Client: What is the target, and where does the binder sit?

Consultant: It is a HigA-family addiction module antidote protein from Eubacteriales. The site combines an N-terminal loop with helices bearing hydrophobic and acidic side chains.

Client: The target sequence is: MMDLEPISPGEILQEEFLNPLNITAYRLAKEIHIPQSRISDILSGKRGITADTAMRFAMYFGTTPQFWLNIQNQYDLDMLKVSGKIVNMSDIRPYNLMQG

The starting nanobody, numbered sequentially like the target, is: QWQLVESGGGLVQAGGSLRLSCTASGFPVRFSVMGWYRQTAGNEREWVAFILIARRKKYADSVKGRFTISRDNAKNTVYLQMNSLKPEDTAVYYCAAVSYADLSYLNIEFPYWGQGTPVTVSS

Predicted starting complex, target first:
Amino acid sequence: MMDLEPISPGEILQEEFLNPLNITAYRLAKEIHIPQSRISDILSGKRGITADTAMRFAMYFGTTPQFWLNIQNQYDLDMLKVSGKIVNMSDIRPYNLMQG
Amino acid sequence: QWQLVESGGGLVQAGGSLRLSCTASGFPVRFSVMGWYRQTAGNEREWVAFILIARRKKYADSVKGRFTISRDNAKNTVYLQMNSLKPEDTAVYYCAAVSYADLSYLNIEFPYWGQGTPVTVSS
């Protein structure tokens, strides 16, 4: 049985972009014209990636903005599931979309 | 589009070593989770290893301590170093890939697979 933990967008940024390219959080923030605290918060997981940040990352690293937004979306869904918070939603009754 | 080509398989004596390679084209491995699977005739593919990010690697219990997955982003290649090989490791080994943008960790599904490289470990 695999012991998998969701990977945050900040971990992907740090481990797959900043570290191998030898780019500091300070340099990244300076180059994409946002406060360093926003980069630090993303790296630590305190802040998610918004459309504005995703566009800046895409321009700087040569990805699409959807690359970053999709990573963020999948992470949020996975964290919701592993946290057990879905149990708090168990009383939600589906609307019958086939009524008509 | 995405292509994965495995190499490095062959015949080796028990206790020996092999290094498998998986070279990707059409996408950077840096943007992806990469995995190795293996399959014997008449059985389902069995998971062997994942490289999730550079410092987070996972291994099946049957190969832990003997196999090492690694990645070379400059060569767009993922490796499986197989040491202390046993006859039970005989299989066709497949490389698989999924983009971080398409990944759910709770239900990892790989849309892209190589054609496989056979490994035979003789006793």

Consultant: All structures and binding changes here are computed predictions, not measurements. Each mutant is compared with the parent, the best design so far.

Client: Is Y105R, in CDR3, neutral for binding?

Consultant: No, it's predicted to be detrimental. Tyrosine lies against target E5, P6 and I7, and its backbone hydrogen-bonds to target D78. The mutant cannot be placed reliably, so its contacts offer no explanation.

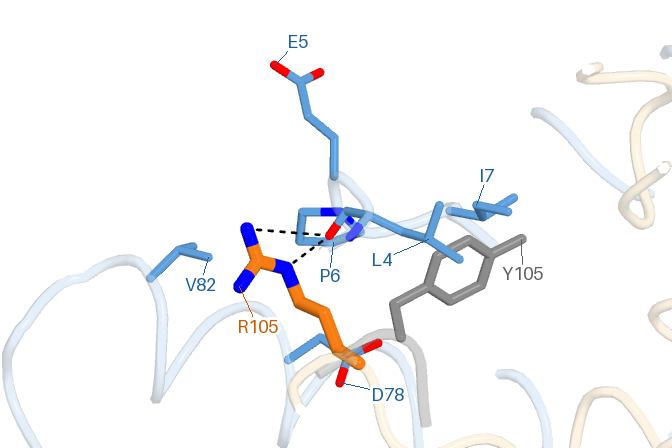
Y105R near target E5, P6, I7 and D78, with the old side chain gray, the new one orange and target residues blue. Only one of the repeated predictions is pictured each time, with dashes for its possible hydrogen bonds; a bond that most other predictions lack is treated as absent in the text.

Client: Which way does affinity move with F31L and Y105A?

Consultant: Upward, in the prediction, and both are kept. In CDR1, L31 retains target F17 and F67 but loses T63. A105 gives up the tyrosine's packing for contact with target L4, including a backbone-to-backbone hydrogen bond. A small residue may let the chains approach, though either replacement could be responsible.

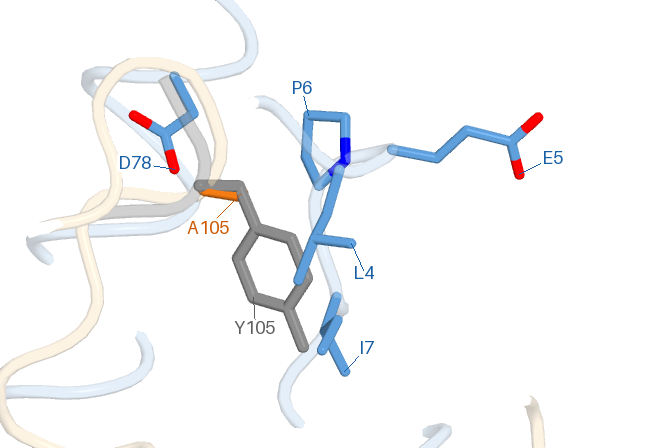
Y105A beside target L4 through I7 and D78.

Client: Do I53R and A101L leave binding intact?

Consultant: No, they severely impair predicted binding. In the parent, I53 of CDR2 meets target I7, E11, I12 and E15, while A101 of CDR3 meets target F67. Larger residues may crowd these spots, but the mutant's placement is too uncertain to tell.

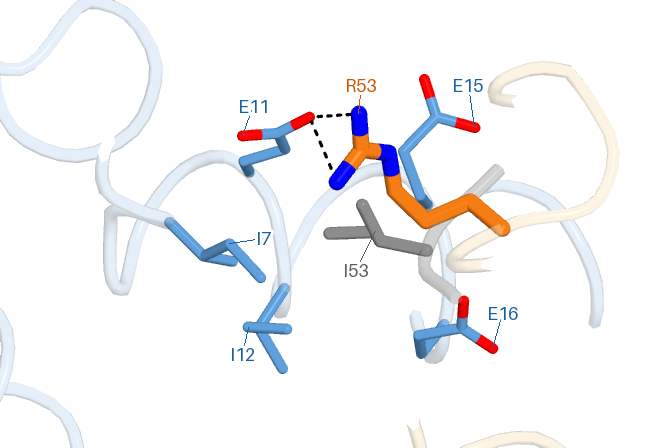
I53R among target I7, E11, I12 and E15.

Client: Might L106A be expected to bind more poorly?

Consultant: No, binding should be similar, and the parent stays. This CDR3 leucine touches target D78, K81 and V82, whereas alanine reaches only K81. A hydrogen bond from binder S104 to target D78 may compensate.

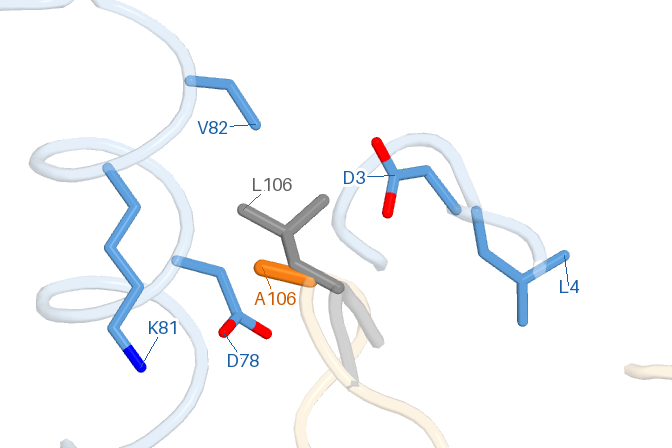
L106A facing target D78, K81 and V82.

Client: Is I108V a neutral change?

Consultant: Yes, it's predicted to be neutral, so isoleucine remains. Both residues rest on target L4, suggesting that this CDR3 contact can spare a carbon.

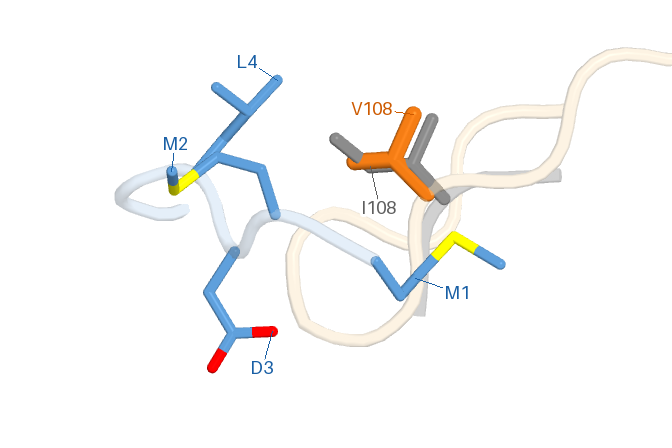
I108V beside target M1 through L4.

Client: Where does affinity go with A54T and I108M?

Consultant: Computed affinity stays put, and neither is kept. In CDR2, threonine retains alanine's backbone hydrogen bond to target E16 and adds bonds to E15 and E16. Methionine still covers target L4. Extra hydrogen bonds may barely repay the cost of displacing water.

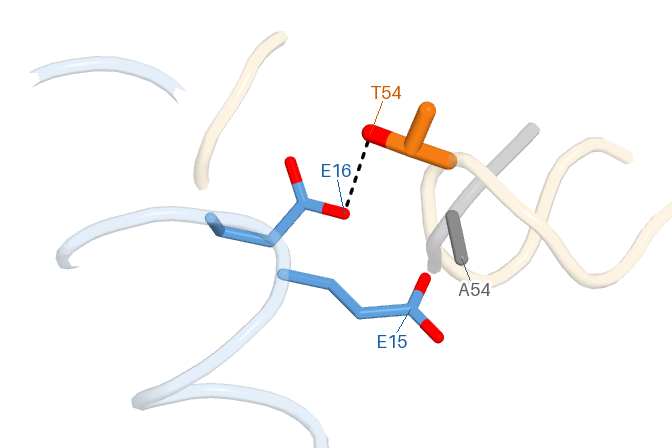
A54T next to target E15 and E16.

Client: Does I53N leave binding intact?

Consultant: Yes, predicted binding is essentially untouched, and the parent stands. Asparagine loses target I7 and I12, keeps E15 and hydrogen-bonds to E11, while binder A54 loses its bond to target E16. The gains and losses seem to cancel.

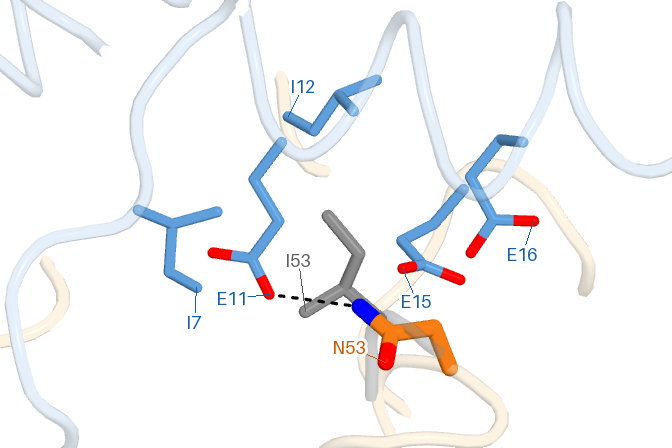
I53N with target I7, E11, I12 and E15.

Client: Might L103F bind more poorly?

Consultant: No, it's expected to bind far better, and it becomes the parent. This CDR3 leucine only grazes target I7, Q74 and D78, whereas phenylalanine settles against I7. Binder S104 also gains target Q74 and D78, and binder Y100 gains target F67. The broad, rigid ring may seat the whole loop better.

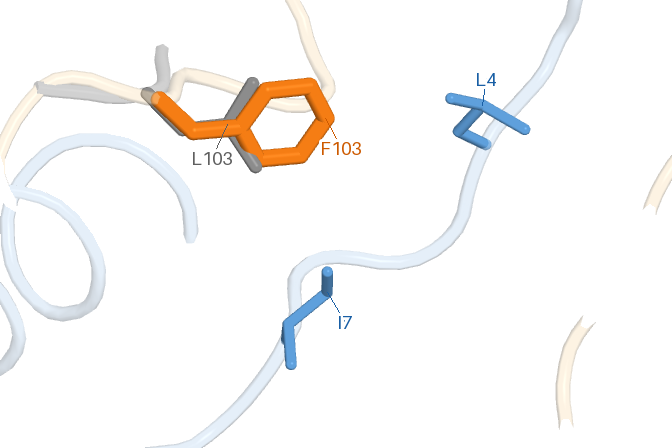
L103F beside target L4 and I7.

Client: Are R56K and A105Y neutral together?

Consultant: No, they're detrimental in the model. In CDR2, lysine keeps the salt bridge to target E11 but loses arginine's hydrogen bond to the target E5 backbone. Tyrosine touches more of the target loop than alanine, yet binder F103 loses target I7. The missing bond or competition between the rings could account for it.

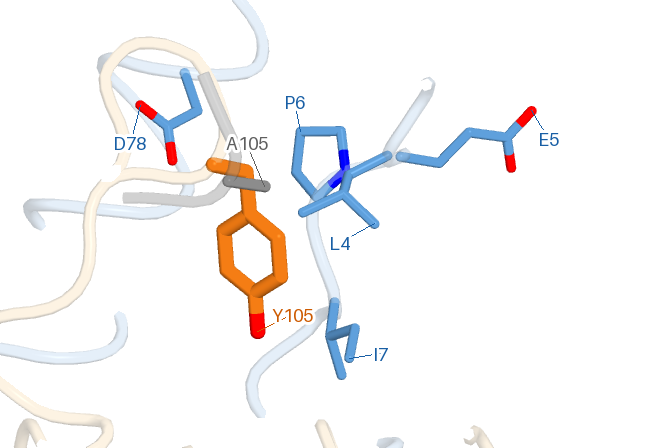
A105Y along target L4 through I7 and D78.

Client: Which direction does affinity take with R30Y and F103M?

Consultant: Sharply downward, as modelled. Position 30 in CDR1 only brushes target E16 with either residue. Methionine loses the ring's firm contact with target I7, making F103M the likelier cause, though this pair doesn't isolate it.

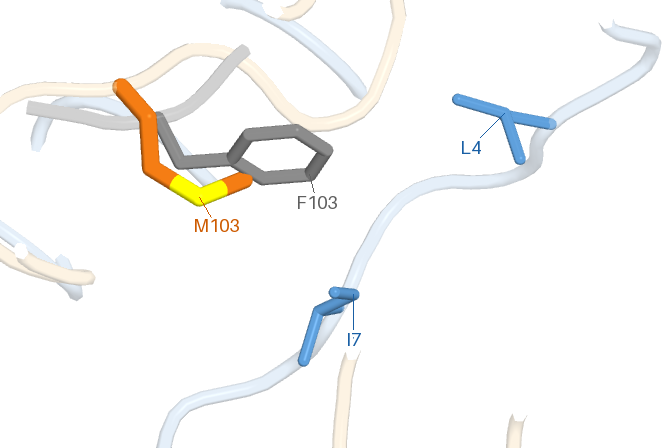
F103M near target L4 and I7.

Client: Is binding preserved with L31I and A54R?

Consultant: No, predicted binding is impaired. Isoleucine holds target F67 but loses F17, perhaps because it branches closer to the backbone. Arginine keeps the backbone bond to target E16 and adds packing against E16 and P20. Either replacement could carry the cost.

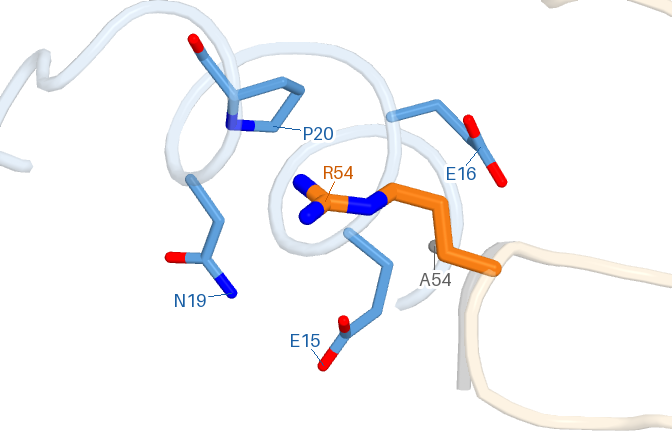
A54R with target E15, E16, N19 and P20.

Client: Would you expect poorer binding from Y100L?

Consultant: No, I'd expect similar binding, and tyrosine stays. In CDR3 it contacts target I12, E16, F67 and I71, hydrogen-bonding to E16. Leucine retains only I12. New contacts from binder L52 and I53 may help, but the tolerance isn't fully explained.

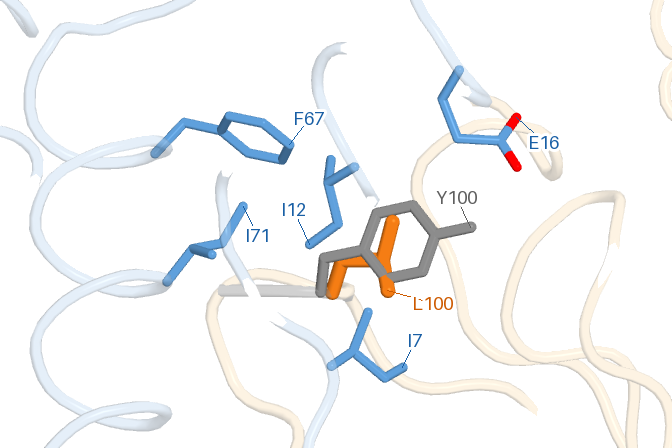
Y100L among target I12, E16, F67 and I71.

Client: Is L52S with R55E, both in CDR2, neutral?

Consultant: No, it's predicted to be highly detrimental. Serine loses leucine's packing against target L4, and glutamate loses arginine's salt bridge to target E15. Reduced hydrophobic contact and repulsion from an acidic helix are both plausible causes.

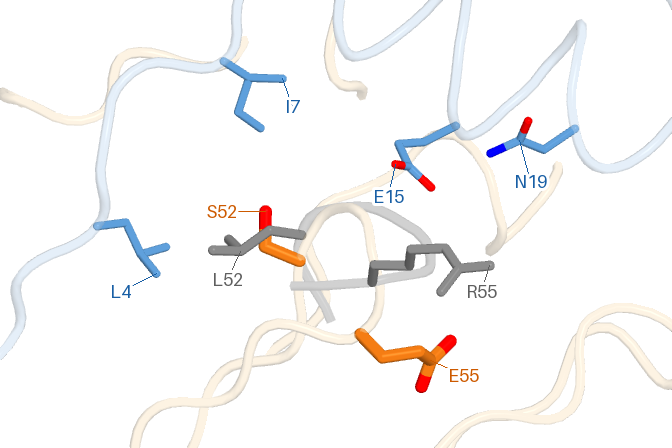
L52S and R55E near target L4, I7, E15 and N19.

Client: How does affinity move with V33L?

Consultant: Predicted affinity falls. This CDR1 valine hardly reaches target I7. Leucine gains target L4, while target I7 trades contact with binder I53 for binder L52. The added bulk may disturb its neighbours, though the contacts don't settle that.

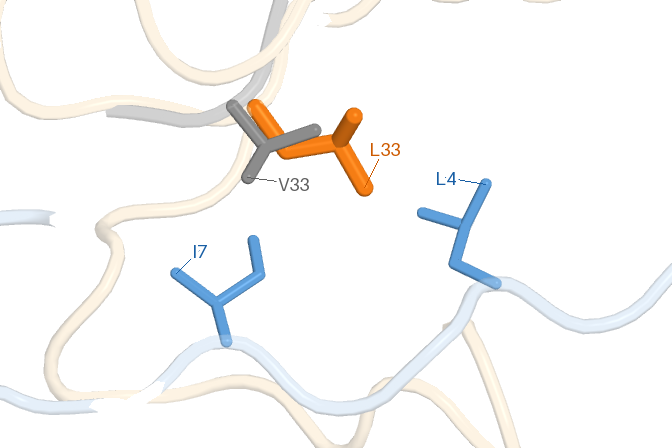
V33L beside target L4 and I7.

Client: Do I53T and A54S leave binding intact?

Consultant: Yes, they improve predicted binding, and both join the parent. Threonine gives up target I7 but hydrogen-bonds to E11, still lying against E11 and E15. Serine supplements the backbone bond to target E16 with one from its side chain. Small hydroxyl donors seem to suit these carboxylates, though neither earns the credit alone.

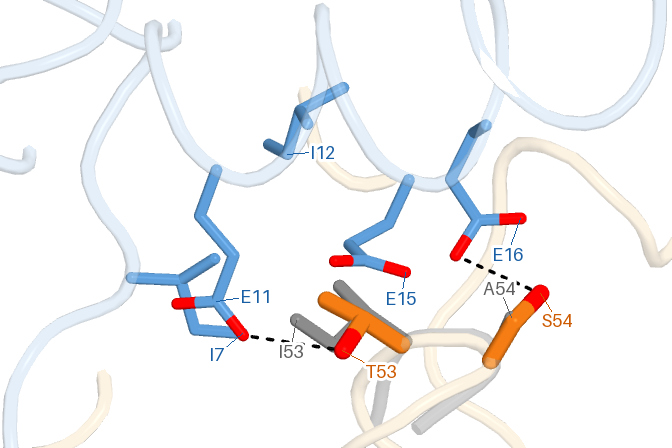
I53T and A54S facing target E11, E15 and E16.

Client: Might F103L weaken this parent?

Consultant: Yes, much poorer binding is expected. Phenylalanine covers target L4 and I7, while leucine merely skims I7 and Q74, and binder A105 also loses its packing with target L4. This single reversal supports the ring's importance.

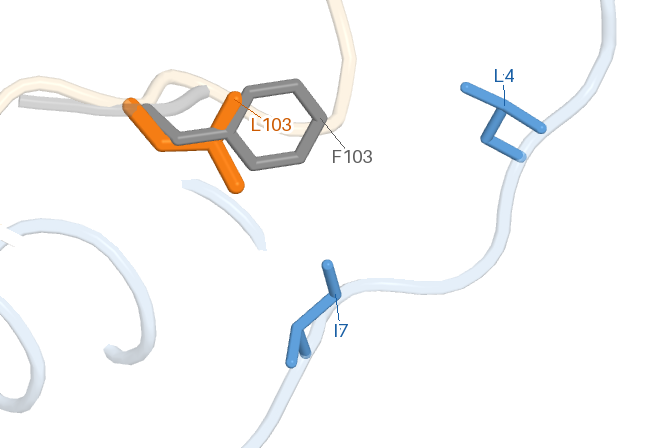
F103L next to target L4 and I7.

Client: Is R55K neutral for binding?

Consultant: Yes, neutral in the prediction, so arginine stays. Both side chains lie against target E15, and both offer a positive charge to that acidic surface.

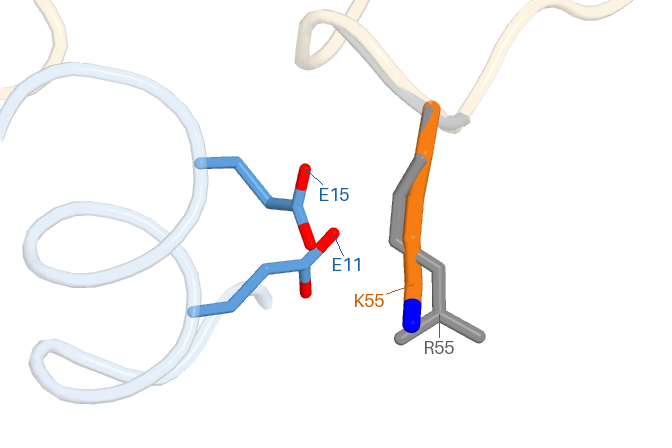
R55K near target E11 and E15.

Client: Which design comes out best overall?

Consultant: The one carrying F31L, I53T, A54S, L103F and Y105A, predicted to bind far better than the start, with a confidently modelled interface.

Its sequence is: QWQLVESGGGLVQAGGSLRLSCTASGFPVRLSVMGWYRQTAGNEREWVAFILTSRRKKYADSVKGRFTISRDNAKNTVYLQMNSLKPEDTAVYYCAAVSYADFSALNIEFPYWGQGTPVTVSS

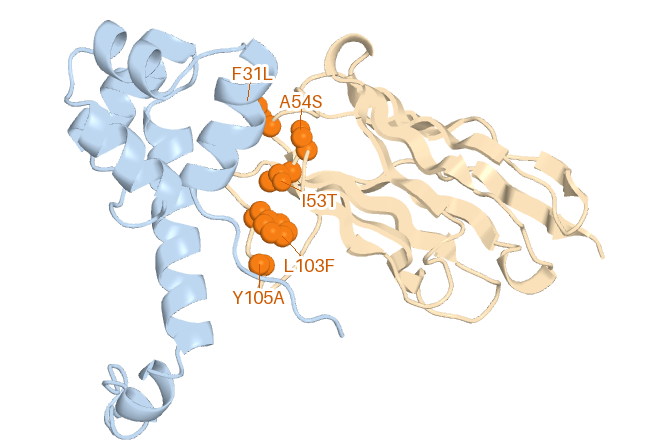
The final complex, with the target pale blue, the binder pale orange and side chains that differ from the start as orange spheres.

Client: What does this target want from a binder?

Consultant: The predictions most clearly favor phenylalanine at binder 103, against target L4 and I7. Around it they favor hydrophobic L52 and a small residue at 105, with L31 covering target F17 and F67. For the target's acidic E11, E15 and E16, they favor small hydroxyl residues at binder 53 and 54, a positive charge at 55 and arginine at 56. Apart from 103, these preferences rest mainly on paired replacements.

Binder positions 100, 106 and 108 tolerate the smaller hydrophobic residues tried. The predictions argue against leucine at 33 or 103 and arginine at 105. With less certainty about the individual culprit, they also disfavor methionine at 103, serine at 52, an acid at 55, and bulky replacements at 53, 54 or 101.